# Antibody substitutions at the surface of prostaglandin E synthase 3

Target, prostaglandin E synthase 3: MQPASAKWYDRRDYVFIEFCVEDSKDVNVNFEKLTFSCLRGSDNFKHLNEIDLFHCIDSNDCKHKRTDRSIFCCLRKGESGQSWPRLTKERAKLNWLSVDFNNWKDWEDDSDEDMSNFDHFSEDSQNSDDEKMPDLE

Starting antibody Fv: VH: QVQLVQSGAEVKKPGSSVKVSCKASGYNILYHIMEWVRQAPGQGLEWMGIILLLVDATDYNQRFKGRVTITADESTSTAYMELSSLRSEDTAVYYCARNSSSLGNADPLWGQGTLVTVSS VL: DIVMTQTPLSLSVTPGQPASISCRSSQSLVNSKGNTLLHWYLQKPGQSPQLLIYEASNRFSGVPDRFSGSGSGTDFTLKISRVEAEDVGVYYCMQRLETQATFGQGTKLEIK

In silico complex, binder last:
Amino acid sequence: MQPASAKWYDRRDYVFIEFCVEDSKDVNVNFEKLTFSCLRGSDNFKHLNEIDLFHCIDSNDCKHKRTDRSIFCCLRKGESGQSWPRLTKERAKLNWLSVDFNNWKDWEDDSDEDMSNFDHFSEDSQNSDDEKMPDLE
Amino acid sequence: QVQLVQSGAEVKKPGSSVKVSCKASGYNILYHIMEWVRQAPGQGLEWMGIILLLVDATDYNQRFKGRVTITADESTSTAYMELSSLRSEDTAVYYCARNSSSLGNADPLWGQGTLVTVSS
Amino acid sequence: DIVMTQTPLSLSVTPGQPASISCRSSQSLVNSKGNTLLHWYLQKPGQSPQLLIYEASNRFSGVPDRFSGSGSGTDFTLKISRVEAEDVGVYYCMQRLETQATFGQGTKLEIK
Repeated sequence: MQPASAKWYDRRDYVFIEFCVEDSKDVNVNFEKLTFSCLRGSDNFKHLNEIDLFHCIDSNDCKHKRTDRSIFCCLRKGESGQSWPRLTKERAKLNWLSVDFNNWKDWEDDSDEDMSNFDHFSEDSQNSDDEKMPDLE
Repeated sequence: QVQLVQSGAEVKKPGSSVKVSCKASGYNILYHIMEWVRQAPGQGLEWMGIILLLVDATDYNQRFKGRVTITADESTSTAYMELSSLRSEDTAVYYCARNSSSLGNADPLWGQGTLVTVSS
Repeated sequence: DIVMTQTPLSLSVTPGQPASISCRSSQSLVNSKGNTLLHWYLQKPGQSPQLLIYEASNRFSGVPDRFSGSGSGTDFTLKISRVEAEDVGVYYCMQRLETQATFGQGTKLEIK
């Protein structure tokens, strides 16, 4: 199994990650360790990402949502107002991880648009053990 | 004041390289994306690549097949675009831009452009 | 690559008259968050490009209200209600659905 392609961006209170897997099945996100796993819809190829985060998060206040194109994760920062110079603790370049340039904003000037959009996406779908939706702990 | 000032025009021979500089004033380049766009004479705009220095991230237009390298130096507040293995088709005005759209990490800001002429 | 097609490629307008420029994309420009990542630029003679409209319909700060954008999905329109002499230049649509932006071919606006 291999890691899924992912892209990320930073905000004042949150870090956002998109795992780019179309028609995903058996999605599992564990915010205690930050692990992501799923089956790729086209051929059931298994993806596993293990992410050792640069800073601490509040795992009890993290969310994810599956769409037909991706799985979006919203990670509540443990220390608000701290910039993350990278997503991972280790400096190594990861072939599967990139920056979400289109969503990278200067949050020093404060913007709430991404949380509004994410709340619209994710809050009602986090407990999804009914079929193939990931389970919130 | 906030501005991007690019290096001067250059004349280059085929097969050589060019490195265009873009000096930012009035803001911190560490926190803002910088893009490079070129325009051949009488032609439209072509996106070349992007850098976000804060997270040491770059991405490039695949059409250049690794001939483009974008870097930046926080200490001098300067971004660079290097294009190698120059061809006559690379004759163009090269622009740096802080966020070419309003949805990036700041209001759009464009450099004045740098003419690079590739001729034998 | 997402292909952006503009029409017309050239437009000659009497001052005070309206102008309309079309842009079509090879695929939908709506991202997973519902945002439409289509932007319009003006490049005046001898100048760098400048942003006019972002996300299909939002006028950038300082842009006159005679400029408006509309459309969704794959078909977009830039309208100028009353063309002025200062509006001369080349207009480009640009998509940013992907990190690699692509531009339309440009529409040259001239005063007749």

The site combines a hydrophobic patch (W8, P85, V99, F101, W104) with a polar border that includes N102, K105 and an acidic loop beginning at D106. Target residues carry no prefix, while H: and L: mark the antibody's heavy and light chains, each numbered sequentially.

Initially, CDR-H2 covers the patch with H:I50, H:L52, H:V55 and H:A57. CDR-H1 meets D106, CDR-H3 meets K105, and CDR-L3 reaches F101 and N102. All structures and binding outcomes here are computational predictions, and none has been measured. Each trial is compared with the parent sequence, the best design up to that point.

## 1. H:I33→E

This variant is predicted to bind more weakly, so the parent sequence stays. H:I33, in CDR-H1, only grazes F101, and the glutamate variant cannot be placed reliably on the target. One plausible cost is bringing a charge, which prefers water, next to an aromatic surface.

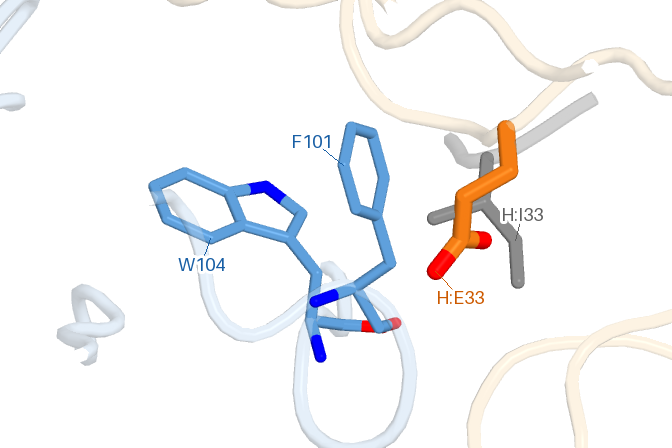
H:I33→E near F101 and W104, with the old side chain in gray, the new one in orange and target residues in blue. Dashes in these pictures mark polar contacts in a single prediction; the text counts only contacts that most of the models share.

## 2. L:R96→S

Predicted binding is essentially unchanged, and arginine is retained. In CDR-L3, L:R96 rests against N102 and makes a backbone hydrogen bond to it. Serine keeps the bond but gives up the packing, which suggests that the long side chain adds little.

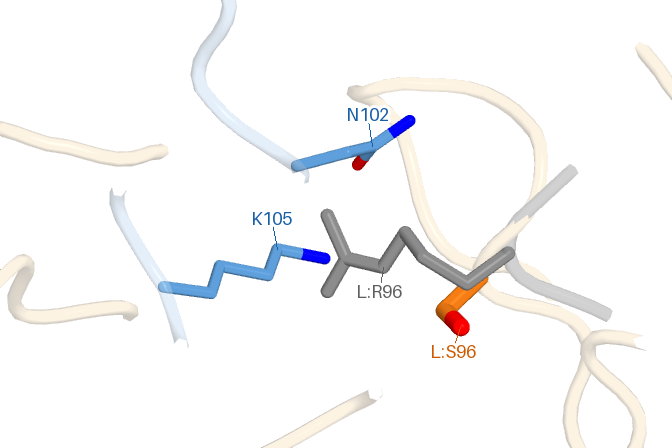
L:R96→S with target residues N102 and K105.

## 3. H:H32→F

The calculation has no clear preference, so histidine remains. Either ring at this CDR-H1 position lies against D106. The pose shifts, separating H:N105 from K105 and bringing L:K33 near the similarly charged R11. A nonpolar ring appears to be tolerated here without offering any net advantage.

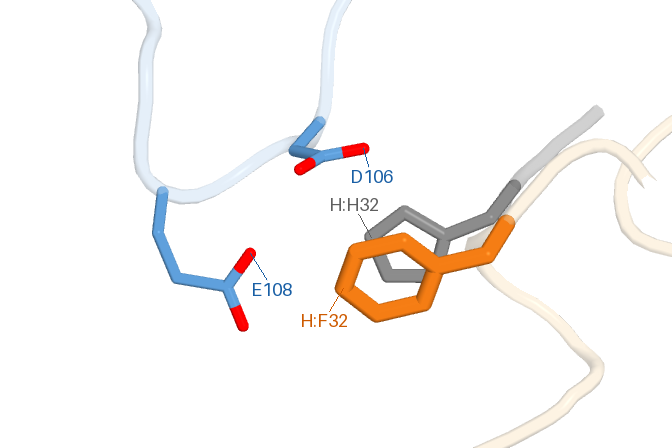
H:H32→F beside target residues D106 and E108.

## 4. H:L52→N/H:V55→A/L:R96→S

This combination is strongly disfavored by the calculation and is dropped. In the parent sequence, H:L52 contacts F101 and W104, while H:V55 nestles among W8, P85, V99 and W104. No dependable pose emerges for the variant.

Since L:R96→S is neutral alone, suspicion falls on CDR-H2, where a polar asparagine and a short alanine would offer the patch less hydrophobic surface. Their separate effects cannot be read from this trial.

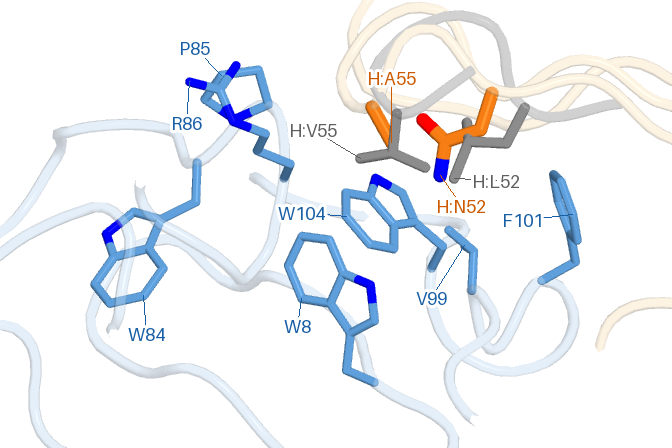
H:L52→N and H:V55→A with target residues including W8, P85, V99, F101 and W104.

## 5. H:H32→Y

The tyrosine variant is predicted to bind more tightly and becomes the parent sequence. Its ring still meets D106, but the pose adjusts so that H:S101, in CDR-H3, touches K105 and hydrogen-bonds to the D106 backbone. H:N105 loses its contact with K105, and L:K33 its hydrogen bond to N103.

Phenylalanine brings no gain in trial 3, so the hydroxyl is the likely difference, perhaps because it suits the polar surroundings and lets neighboring loops settle differently.

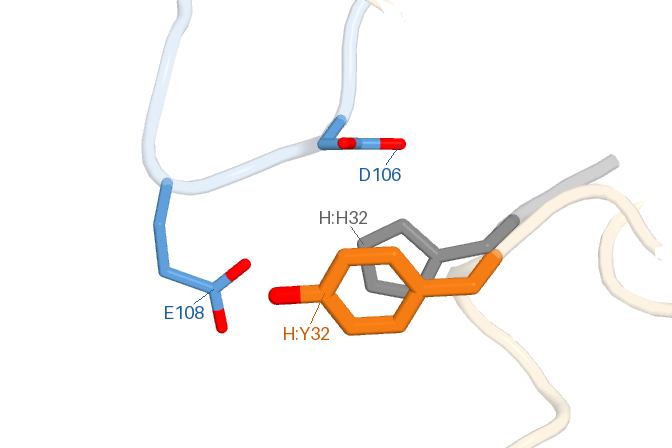
H:H32→Y beside target residues D106 and E108.

## 6. H:Y32→H/H:V55→A/L:K33→D

The prediction is about level with the parent sequence, which is kept. Histidine adds a hydrogen bond to D106, and in the shifted pose H:I33 reaches W104. Alanine, however, only brushes P85 and V99. In CDR-L1, replacing L:K33 removes a salt bridge to D114 and a contact with E137, but also takes a positive charge away from R11 and K105. Gains and losses may cancel, so a neutral total need not mean that each substitution is neutral.

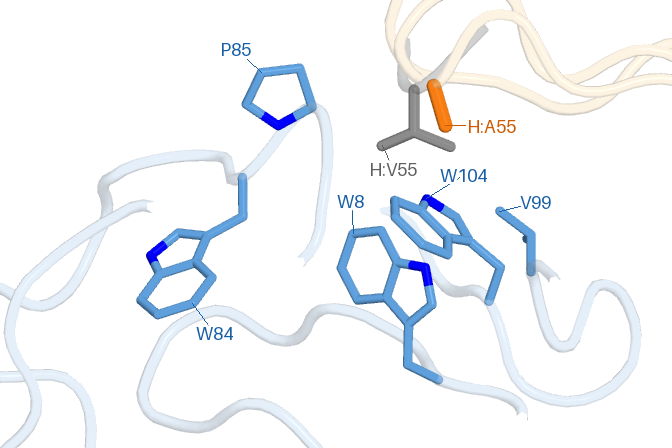
H:V55→A among target residues W8, W84, P85, V99 and W104.

## 7. H:L30→K

The calculation favors this substitution, and it is carried forward. Neither leucine nor lysine at this CDR-H1 position makes a lasting contact with the target, although L:E98 gains a backbone hydrogen bond to N102 elsewhere. Local contacts do not explain the result. Longer-range attraction between lysine and this acidic target is one possibility.

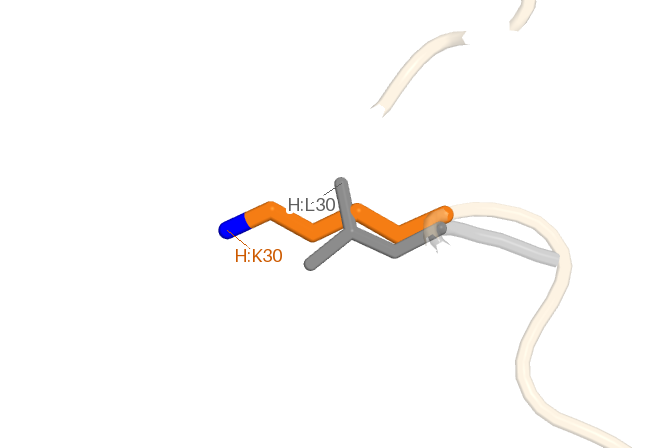
H:L30→K, with no target residue near enough to be shown.

## 8. H:L52→Y

Much weaker binding is predicted, and leucine stays. Tyrosine still contacts F101 and W104 and even adds a hydrogen bond to W104. Yet the antibody moves: CDR-L1 picks up contacts with E18, R69 and F72, while the hydrogen bonds from H:Y32 to E108 and from H:S101 to D106 and D109 disappear.

The larger ring probably cannot fit without disturbing the hold on the acidic loop. A new local bond has to be weighed against changes across the whole interface.

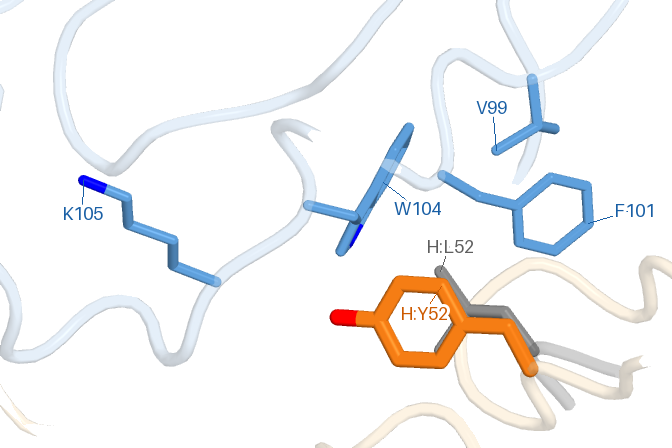
H:L52→Y with target residues V99, F101, W104 and K105.

## 9. H:Y32→H/H:V55→A/L:R96→S

This variant is predicted to bind far more weakly and is set aside. Histidine lacks tyrosine's hydrogen bond to E108 and scarcely reaches D106, and alanine only skims the hydrophobic patch. Serine preserves the backbone bond to N102. As the pose changes, H:S101 loses its bonds to D106 and D109, and new contacts with K105 and F72 apparently fail to compensate. Loosening the patch and the acidic loop together may account for the size of the drop.

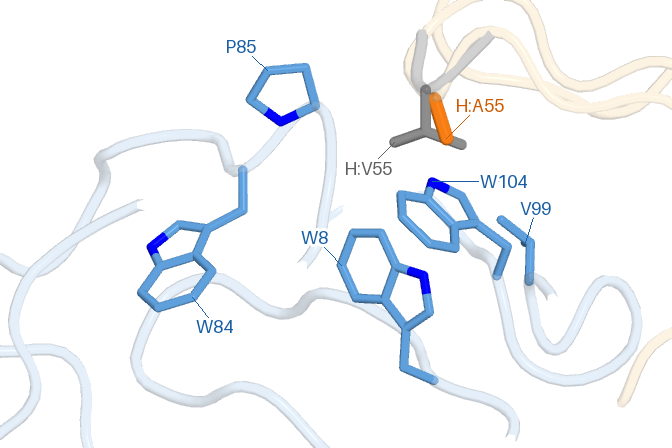
H:V55→A shown with W8, P85, V99 and W104 of the target.

## 10. H:V55→A/L:L37→K/L:R96→S

The calculation disfavors these substitutions, leaving the parent sequence in place. Alanine holds on to W104 but loses W8, P85 and V99. Lysine at L:37, in CDR-L1, makes only glancing contact with N102, where leucine has no regular partner. Serine again keeps its backbone bond, while H:S101 loses its bond to D109. Reduced hydrophobic coverage is a reasonable explanation, though the added lysine could also contribute.

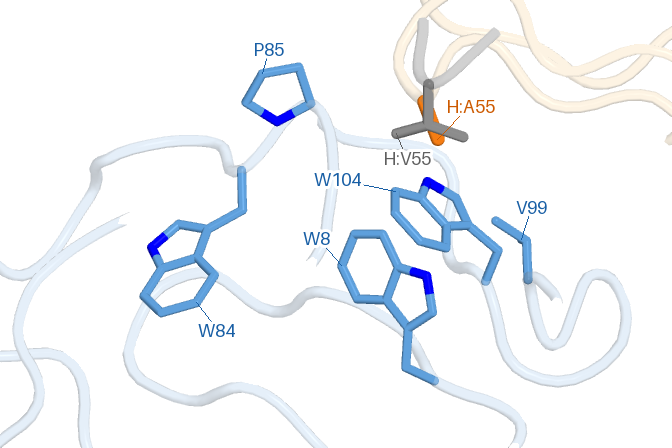
H:V55→A and the target residues around it, including W8, P85, V99 and W104.

## 11. L:R96→H

Predicted binding holds steady, and the substitution is not adopted. Histidine has only marginal contact with N102, without arginine's packing or backbone hydrogen bond. Together with trial 2, this suggests that neither interaction is essential.

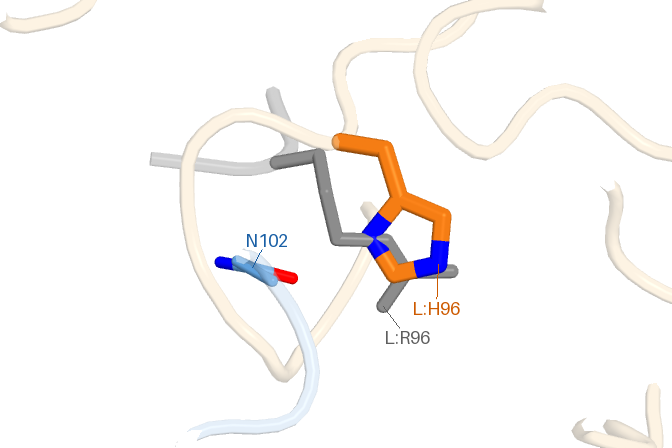
L:R96→H next to target residue N102.

## 12. H:V55→A/H:N105→S/L:K33→D

The combination is heavily disfavored by the calculation and goes no further. Alanine again retains only W104. In CDR-H3, serine trades asparagine's faint contacts with F101 and N102 for faint ones with K105 and D106. Aspartate gives up the D114 salt bridge and lies against F121.

In the altered pose, H:Y32 bonds to D106 instead of E108, and H:S101 lets go of D106 and D109. As in trial 9, both parts of the site seem to suffer, but no single substitution can be blamed.

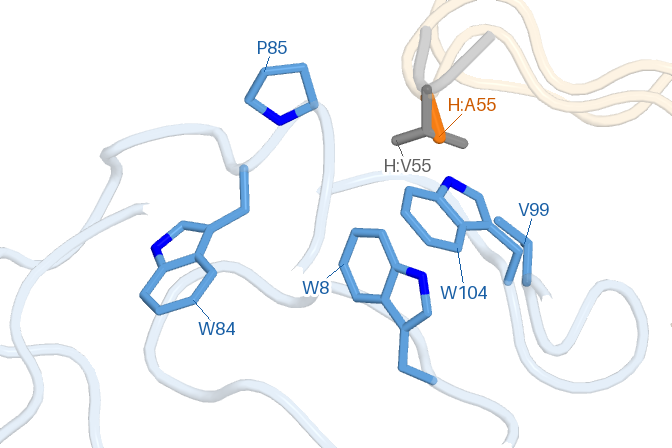
H:V55→A viewed with target residues W8, W84, P85, V99 and W104.

## 13. H:Y32→H/H:V55→P/L:K33→D

Tighter binding is predicted, and all three substitutions enter the parent sequence. Proline's compact nonpolar ring preserves valine's contacts with W8, P85, V99 and W104. Histidine hydrogen-bonds to D106 in place of tyrosine's bond to E108. Aspartate has no settled partner, so lysine's salt bridge and its closeness to R11 and K105 both vanish. The pose shifts, bringing H:Y31 against E108 and D112 and H:I33 against W104, while H:S101 and L:E98 lose their hydrogen bonds.

The contrast with trial 6 suggests that proline serves the patch better than alanine. However, this variant also carries H:K30, so the comparison does not isolate proline.

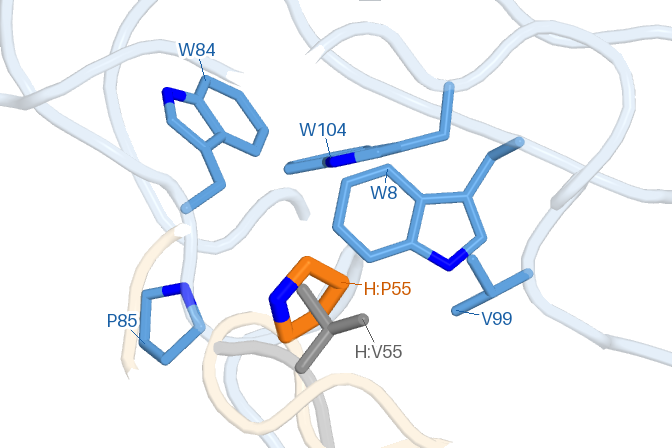
H:V55→P among target residues W8, P85, V99 and W104, with the previous antibody superimposed on the new pose.

## 14. L:R96→L

The calculation finds little difference, so arginine stays. In this pose, both side chains make only slight contact with N102. Elsewhere H:H32 gains a contact with F118, and H:N105 loses one with K105. Side-chain chemistry at L:96 again seems to matter little.

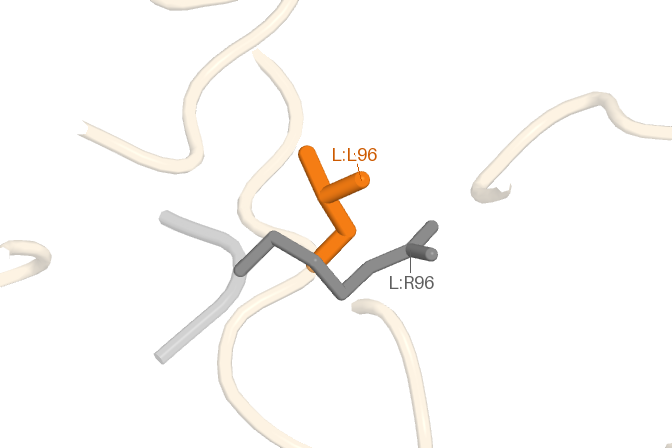
L:R96→L, with no target residue close enough to appear.

## The resulting design

The best sequence overall comes from trial 13: VH: QVQLVQSGAEVKKPGSSVKVSCKASGYNIKYHIMEWVRQAPGQGLEWMGIILLLPDATDYNQRFKGRVTITADESTSTAYMELSSLRSEDTAVYYCARNSSSLGNADPLWGQGTLVTVSS VL: DIVMTQTPLSLSVTPGQPASISCRSSQSLVNSDGNTLLHWYLQKPGQSPQLLIYEASNRFSGVPDRFSGSGSGTDFTLKISRVEAEDVGVYYCMQRLETQATFGQGTKLEIK

It differs from the start by H:L30→K/H:V55→P/L:K33→D, with H:32 back to histidine. It is predicted to bind far more tightly than the starting Fv, although confidence in the modelled interface is only moderate.

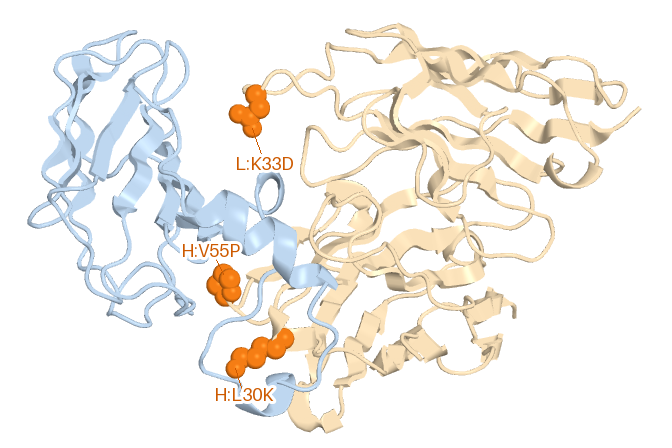
The final complex, with the target in pale blue, the antibody in pale orange and side chains that differ from the start as orange spheres.

## What this target wants from a binder

The predictions favor close-fitting nonpolar side chains over the hydrophobic patch: leucine at H:52 and isoleucine at H:33 against F101 and W104, and proline or valine at H:55 against W8, P85, V99 and W104. H:I50, H:L54 and H:A57 complete this surface, though they are not varied here.

Along the polar border, the favored models use rings that can donate hydrogen bonds, with tyrosine at H:31 and histidine or tyrosine at H:32 facing the acidic loop. CDR-H3 adds a bond to the D106 backbone, and L:L97 and L:T99 bond to N102. Lysine is favored over leucine at H:30 despite having no steady contact. L:96 tolerates varied side chains, while aspartate at L:33 is supported only in combination.

The predictions argue against glutamate at H:33, a bulky tyrosine at H:52, and changes that loosen the acidic loop without replacing its contacts. Alanine at H:55 also looks risky: it is never tested alone, but it covers less of the patch, and most variants carrying it are predicted to bind more weakly.